The target is a glycosyltransferase family 1 protein from Mesorhizobium sp., or possibly one domain of it.

Target sequence: MRILMVTDAWRPQVNGVVHTLERLTETLKSFDVAVDFLTPNIFRTLPLPTYPDIRLALTTPGHVARLIDAGKADHIHIVTEGPLGIMARRYCRNAGRPFTTSYHTRFPEYLSARLPVPESWAYRWLRDFHNSGQGTLVATQSLADDLSARGFTKLRPWTRGVDTDHFRPDKKKDLGFPGPVFLCVGRVANDLREASLAALNVDRAEARERAMRYSWKACAEMFLDTVEEALGTTRKLAA

The binder is a nanobody, with this starting sequence: EVQLVESGGGVVQPGGSLRLSCVASRISFVYLGMAWYRQTPGNQRDWLATIDYEGDANYADSVKGRFTVSRDNAKNTVYLQMNSLRPEDTALYYCRDENSGYWGQGTLVTVSS

The two are predicted to dock like this:
């Protein structure tokens, strides 16, 4: 199986989304799943003046559509809701192709703190974005419950018990390995690294590596379950 | 992982031309963001040109009009045609996949009389 991941967040950015995608892709090889990435790095970009780590791809919906068609992926997963994610969603809707998405952080709150954008407008837009897909992977059950209360549908939590309450310093050490996904990777990847180092003895590197492989295997299985459900739903609709 | 091999470097007189090649060995050539860079001793690598799968190319101002990047998708190869070469074009020339971040090993171009 060949999956195309469309992401506005990619190298050289150092963040949890990029790290999660790299680990997920490596793990998916053991399931005979090849992953390709459609990223800003294959286009000309412009930096944002107020967000120097974010670059805007100079491309068009038509160009993105032709690249998606040329890649001949079996499934399309939209990682982010930036310009490439928007164009990929437009392609999928126009072509009648199912897709899955990820929801990784409380981005509306982050955006509202920096720009004069009401959180309710951002959540409404994101709801419509993700609900047009066949399933949305969510980093924590707490976030999934909050999104469900806001009218998001087809949510697939990757882990249980990892939520925003784990951002407090006294709680970071309690985060489990399942769910090192997008919300977790920016903060939980640091906490997982710290907790792994603190819990290990002389054999720490080996024990840590085995625990990380188990966690990523579980994440890959949940991801593939979501993909298989999306493909099954599309085949029924197409018939 | 991407493997990139440059070739075509050599010694050329000022005003001369060279054509560099970069062969990529990877599964998904469609999503390779191929670029050319060059490096002089003691300096960082300078971006020269980028080309996408459909042949849309962009150039640094320092080489625009003299250098042309092209792509042969059937051969998984990217070319850099360098015309009107000057002594200041003497450098190690690298190809890179901007999507993966992998570099080739480089090919030396020397412009001298």
């Amino acid at each position: 199986m060949r999956i195309l991941m469309v992401t506005d967040a990619w190298r050289p950015q150092v963040n949890g989304v990029v790290h999660t995608l790299e680990r997920l892709t490596e793990t998916l090889k053991s399931f005979d799943v090849a992953v390709d990435f459609l990223t800003p790095n294959i286009f000309r970009t412009l930096p944002l003046p107020t967000y120097p780590d974010i670059r805007l791809a100079l491309t068009t919906p038509g160009h993105v559509a032709r690249l998606i068609d040329a890649g001949k992926a079996d499934h399309i997963h939209i990682v982010t809701e930036g310009p490439l994610g928007i164009m990929a969603r437009r392609y999928c809707r126009n072509a009648g192709r199912p897709f899955t998405t990820s929801y990784h952080t409380r981005f509306p709150e982050y955006l509202s703190a920096r720009l004069p954008v009401p959180e309710s407008w951002a959540y409404r837009w994101l709801r419509d974005f993700h609900n047009s897909g066949q399933g949305t992977l969510v980093a924590t059950q707490s976030l999934a419950d909050d999104l469900s209360a806001r009218g998001f549908t087809k949510l697939r939590p990757w882990t249980r018990g990892v939520d925003t309450d784990h951002f407090r310093p006294d709680k970071k050490k309690d985060l489990g390995f399942p769910g090192p996904v997008f919300l977790c990777v920016g903060r939980v990847a640091n906490d997982l690294r710290e907790a792994s180092l603190a819990a290990l003895n002389v054999d720490r590197a080996e024990a840590r590596e085995r625990a990380m492989r188990y966690s990523w295997k579980a994440c890959a299985e949940m991801f593939l379950d979501t993909v298989e459900e999306a493909l099954g739903t599309t085949r029924k609709l197409a018939a | 992982e991407v493997q990139l091999v440059e070739s075509g470097g050599g010694v050329v007189q000022p005003g001369g031309s060279l054509r560099l090649s970069c062969v990529a060995s990877r599964i998904s050539f469609v999503y390779l963001g191929m670029a050319w860079y060059r490096q002089t001793p003691g300096n960082q690598r300078d971006w020269l040109a980028t080309i996408d799968y459909e042949g849309d190319a962009n150039y640094a101002d320092s080489v625009k009009g003299r250098f042309t990047v092209s792509r042969d998708n059937a051969k998984n190869t990217v070319y850099l045609q360098m015309n009107s070469l000057r002594p200041e074009d003497t450098a190690l020339y690298y190809c890179r996949d901007e999507n993966s971040g992998y570099w080739g090993q480089g090919t030396l171009v020397t412009v001298s009389s």

The site spans a helix bearing target H63, R66, L67, A70 and G71, a strand running through D36 to L38, nearby T39 to I42, and a loop holding W10 and R11. Numbering is sequential along each chain, with no antibody scheme applied. All structures and binding changes here are computed, not measured. Each variant is compared with the baseline, the best design up to that point.

What does Y53→H do in the binder's CDR2, where the tyrosine rests against target L67 and A70?

Result: Computed binding drops sharply, and the model cannot place the variant with confidence. The lost contacts alone do not establish why.

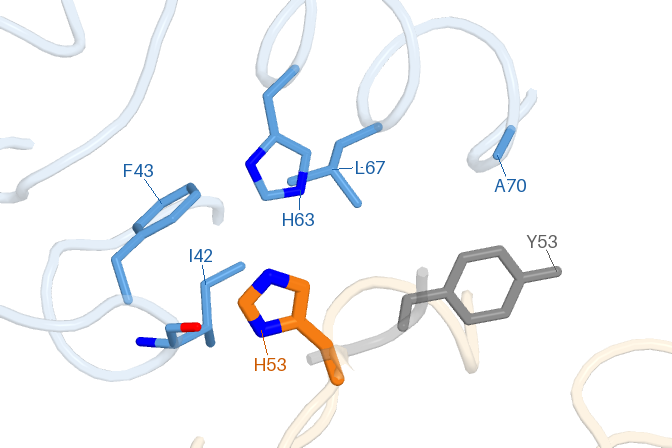
Y53→H near target H63, L67 and A70, with the old side chain gray, the new one orange and target residues blue. Only one of the repeated predictions is pictured each time, with dashes for its possible hydrogen bonds; the description keeps to bonds found in a majority of the models.

How about Y31→K in CDR1? This tyrosine lies against target L4, D36, F37, L38, L67 and G71, and hydrogen-bonds to the L67 backbone.

Result: The variant is predicted to bind far worse, with no reliable pose. A flexible, charged lysine probably cannot fill a largely hydrophobic site as the ring does.

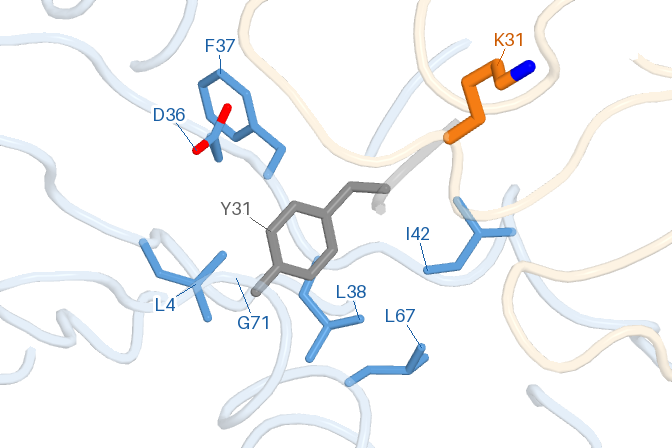
Y31→K laid onto the earlier pose, among target L4, L38, L67 and G71.

What follows from I27→A, at a CDR1 position with no steady target contact?

Result: The modelled interaction gets stronger, and this variant becomes the baseline. Alanine makes no steady contact either, and binder N99 loses a backbone hydrogen bond to target R11. The contacts do not explain the gain, though an effect on loop shape is possible.

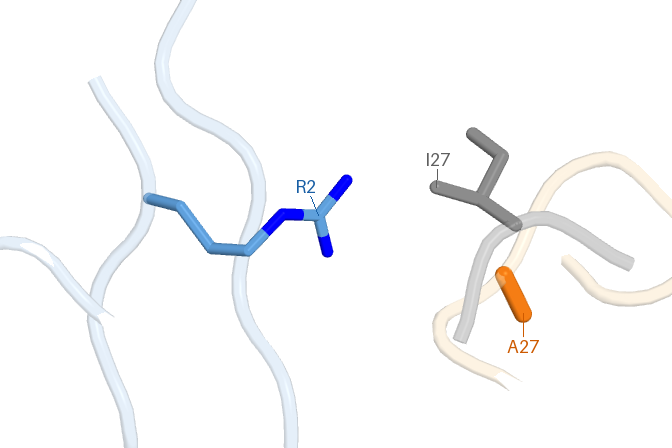
I27→A near target R2.

How does V30→F fare in CDR1, where valine sits against target L67, A70 and G71?

Result: It is expected to be a much weaker binder, and its placement is uncertain. The ring is probably too bulky for so close an approach to the helix.

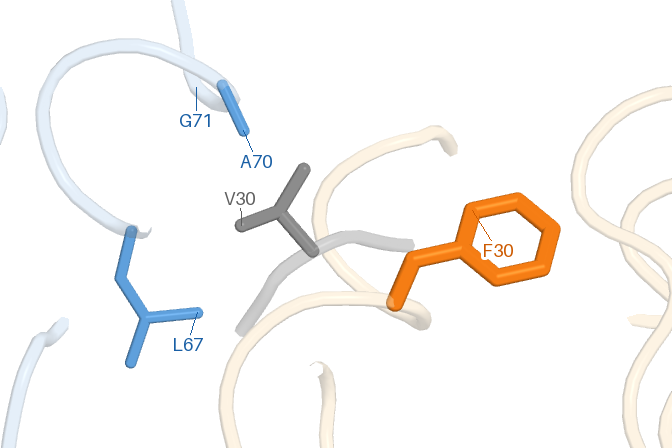
V30→F laid onto the earlier pose, beside target L67, A70 and G71.

What about S100→N in CDR3, where the serine's backbone hydrogen-bonds to target R11?

Result: Computed binding is about the same, so the baseline stays. Asparagine keeps that bond, as might be expected of a backbone contact, while neighboring N99 loses a hydrogen bond to target W10.

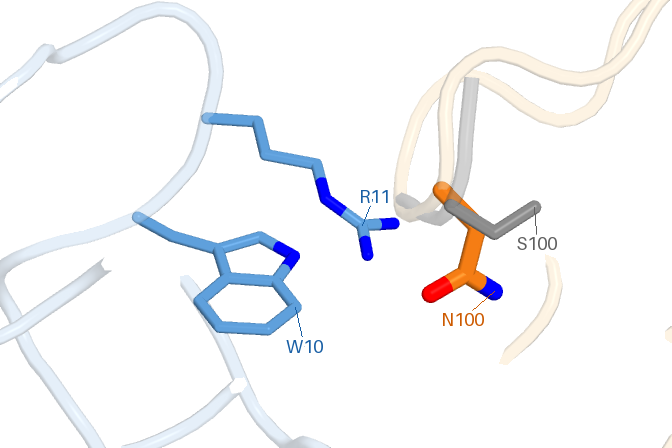
S100→N beside target W10 and R11.

What happens with V30→Y, again replacing the valine that meets target L67, A70 and G71?

Result: The modelled interaction gets far weaker, and no dependable pose emerges. As with phenylalanine, the likely trouble is a large ring in a small space.

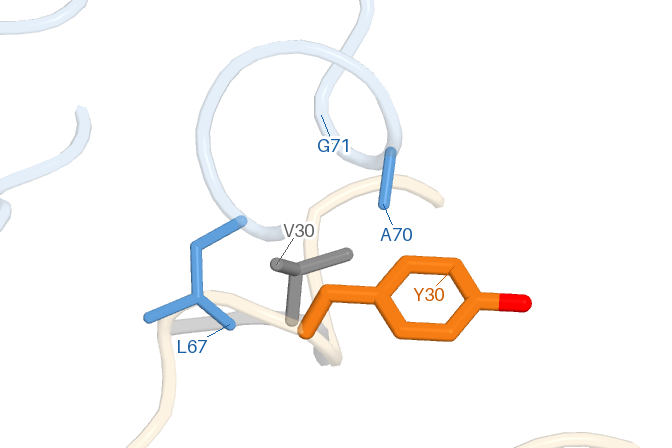
V30→Y beside target L67, A70 and G71.

What is the effect of D56→E, at a CDR2 position that has no lasting contact with the target?

Result: Predicted binding is essentially unchanged, and the replacement is not kept. Glutamate preserves the charge, and its extra length finds no steady partner.

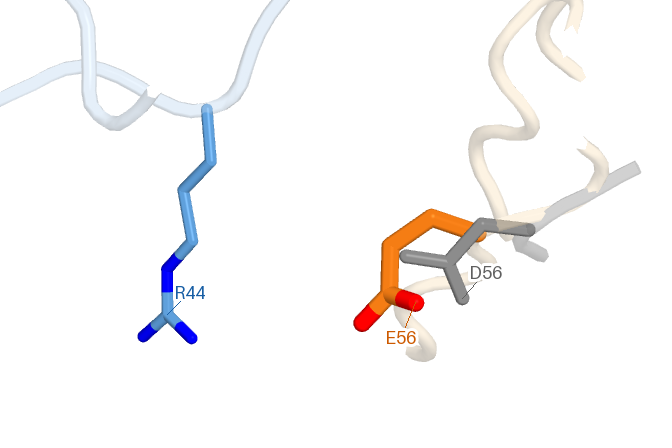
D56→E near target R44.

What does Y31→H do? In this baseline, the tyrosine touches target L4, D36, L38, L67 and G71 and hydrogen-bonds to the L67 backbone.

Result: Computed binding goes down. Histidine holds no steady contact, and the pose shifts. Binder F29, T50 and D52 gain contacts with target D36, I42 and H63 respectively, but V30 and Y53 leave L67, and N99 loses a hydrogen bond to W10. The smaller, more polar ring seems unable to anchor CDR1.

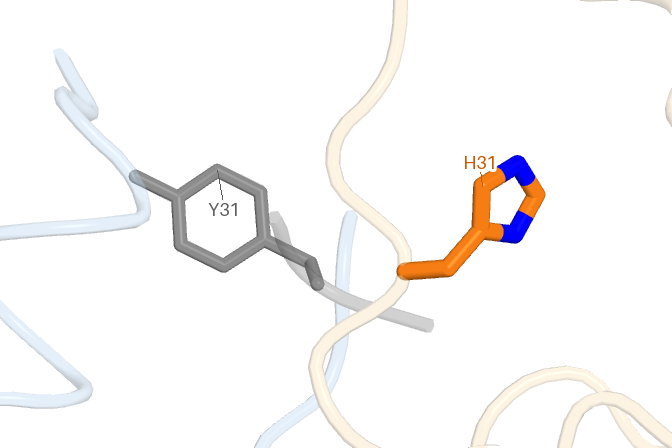
Y31→H with the old binder laid onto the new pose, and no target residue close enough to draw.

And Y31→R, replacing that same tyrosine between the target's strand and helix?

Result: This variant is predicted to bind much worse. Arginine finds no steady partner and the binder shifts, with the same losses as for histidine and the same gains at T50 and D52. Length apparently cannot substitute for an uncharged aromatic ring.

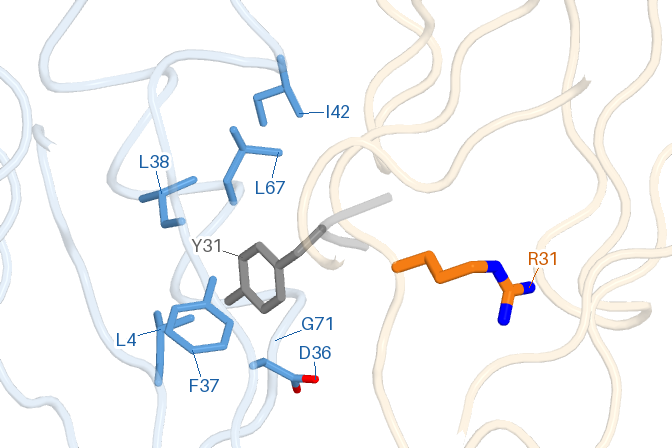
Y31→R among target L4, D36, L38, L67 and G71.

What comes of N99→Q in CDR3? The asparagine hydrogen-bonds to target W10, T39 and the F37 backbone, and nestles against T39 and I42.

Result: Computed binding falls steeply, with no trustworthy pose. Glutamine offers the same amide one carbon farther out, which suggests that these bonds depend on exact reach.

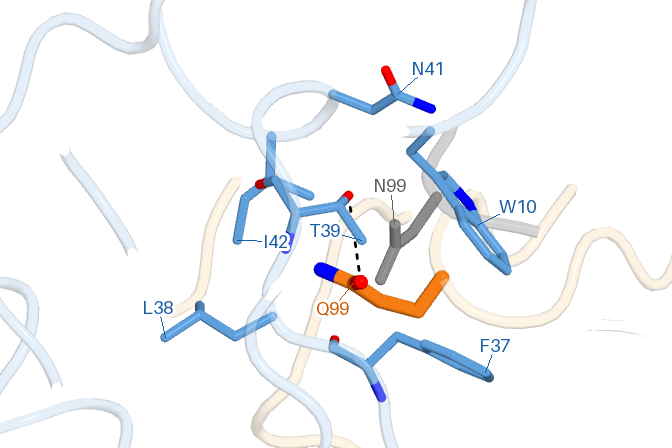
N99→Q among target W10, F37, T39 and I42.

How does Y53→D fare, replacing the tyrosine that leans on target L67 and A70?

Result: The modelled interaction holds roughly level, and the baseline stays. Aspartate hydrogen-bonds to target H63 and lies against H63 and L67. Binder S28 gains hydrogen bonds to R2 and D36, while Y31 loses touch with L38. The new bonds may offset the lost ring, so an aromatic residue seems optional here, and histidine's poor showing remains unexplained.

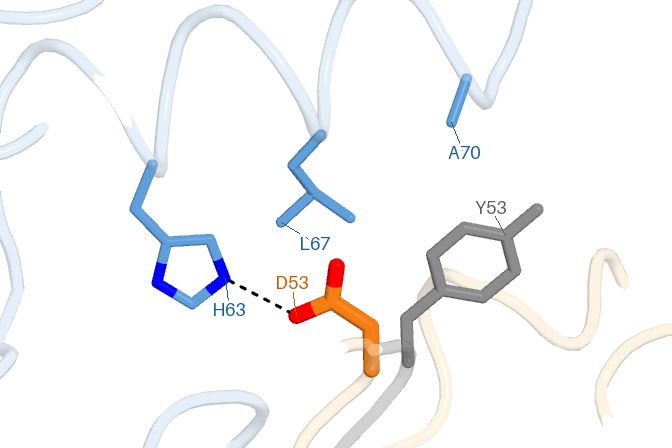
Y53→D beside target H63, L67 and A70.

What about V30→I, which adds one carbon to the valine facing target L67, A70 and G71?

Result: It is expected to be a weaker binder. Isoleucine keeps only the A70 contact, although binder E98 now rests against target N41. Even a little extra bulk seems to spoil the fit, in keeping with the larger losses for the rings.

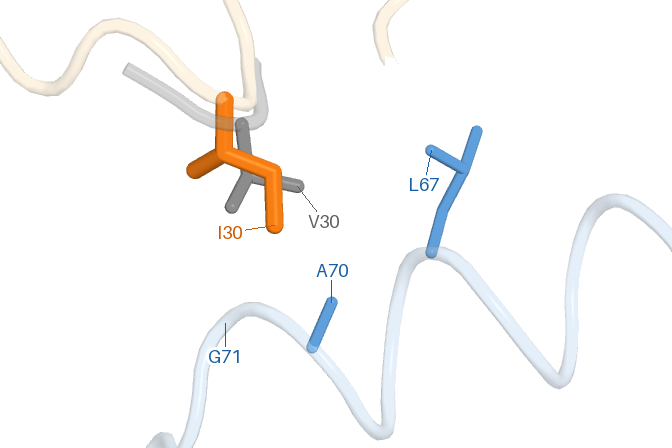
V30→I beside target L67, A70 and G71.

What does G33→P do in CDR1, where glycine only grazes target I42?

Result: Computed binding goes up, and this variant becomes the baseline. Proline packs against I42, and binder S28 gains hydrogen bonds to target R2 and D36. Y53 leaves L67, while E98 and N99 lose hydrogen bonds to N41 and W10 respectively. Proline probably helps by supplying a nonpolar surface for I42, and may also stiffen the loop.

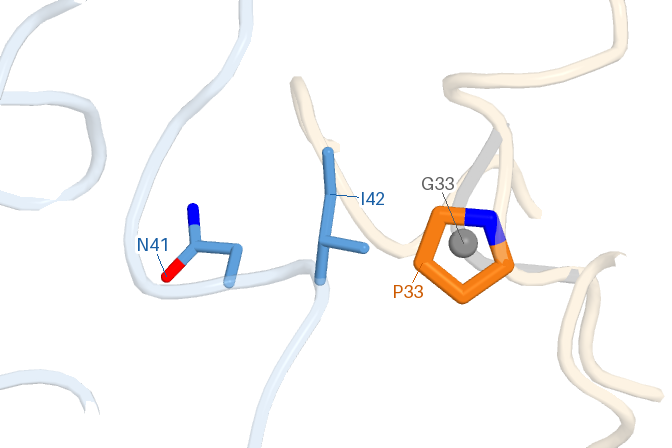
G33→P beside target N41 and I42.

What happens with N99→I? Here the asparagine's backbone hydrogen-bonds to target W10 and N41, while its side chain bonds to T39 and the F37 backbone and touches T39 and I42.

Result: The modelled interaction gets much weaker, leaving the pose unresolved. Isoleucine is similar in size but has no side-chain hydrogen-bonding groups. Taken with glutamine, this suggests that both polarity and length matter.

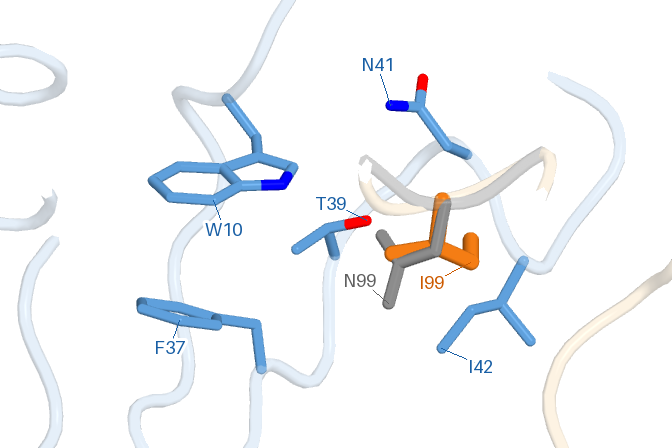
N99→I laid onto the earlier pose, among target W10, F37, T39 and I42.

How does Y31→R fare with P33 present? The tyrosine now touches target I42 as well as L4, D36, L38, L67 and G71, and retains its bond to the L67 backbone.

Result: The variant is predicted to bind far worse and cannot be placed reliably. Burying a charge among these mostly nonpolar residues probably remains costly.

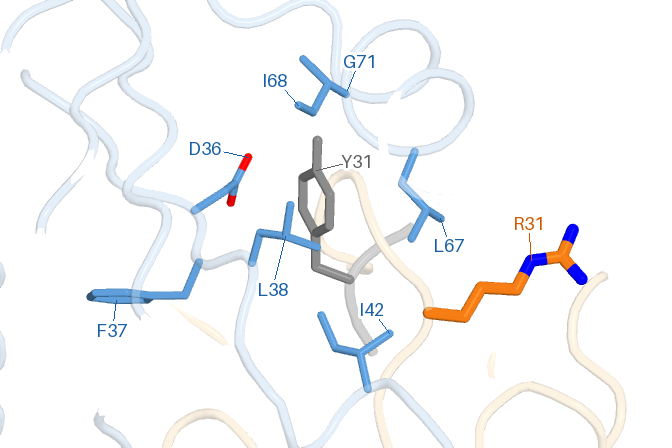
Y31→R among target D36, L38, I42, L67 and G71.

The best design overall carries I27→A and G33→P. It is predicted to bind far better than the starting nanobody, with a confidently modelled interface.

Its sequence: EVQLVESGGGVVQPGGSLRLSCVASRASFVYLPMAWYRQTPGNQRDWLATIDYEGDANYADSVKGRFTVSRDNAKNTVYLQMNSLRPEDTALYYCRDENSGYWGQGTLVTVSS

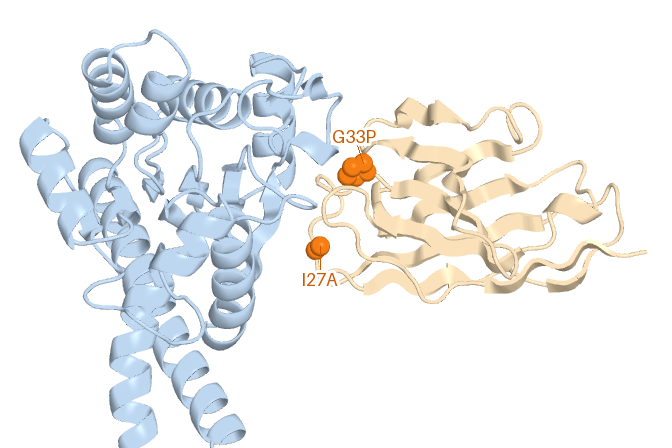
The final complex, with the target pale blue, the binder pale orange and the changed side chains as orange spheres.

What does this target want from a binder?

The predictions favor tyrosine at binder position 31, bridging the target's strand and helix and bonding to the L67 backbone. At 99 they favor asparagine, whose short amide reaches T39 and the F37 backbone. Position 30 suits a compact valine against L67 and A70, and position 33 a proline against I42. Alanine is preferred to isoleucine at 27, for no evident contact reason.

Polar contacts surround this core. Binder S28 bonds to target R2 and D36, E54 bonds to H63 and forms a salt bridge with R66, and S100 and Y102 engage R11. Binder E1 sits near the like-charged target E26, a possible but untested drawback. The modelled interface tolerates D53, E56 and N100 without gain. The predictions argue against extra bulk at 30, lysine, arginine or histidine at 31, histidine at 53, and a longer or nonpolar side chain at 99.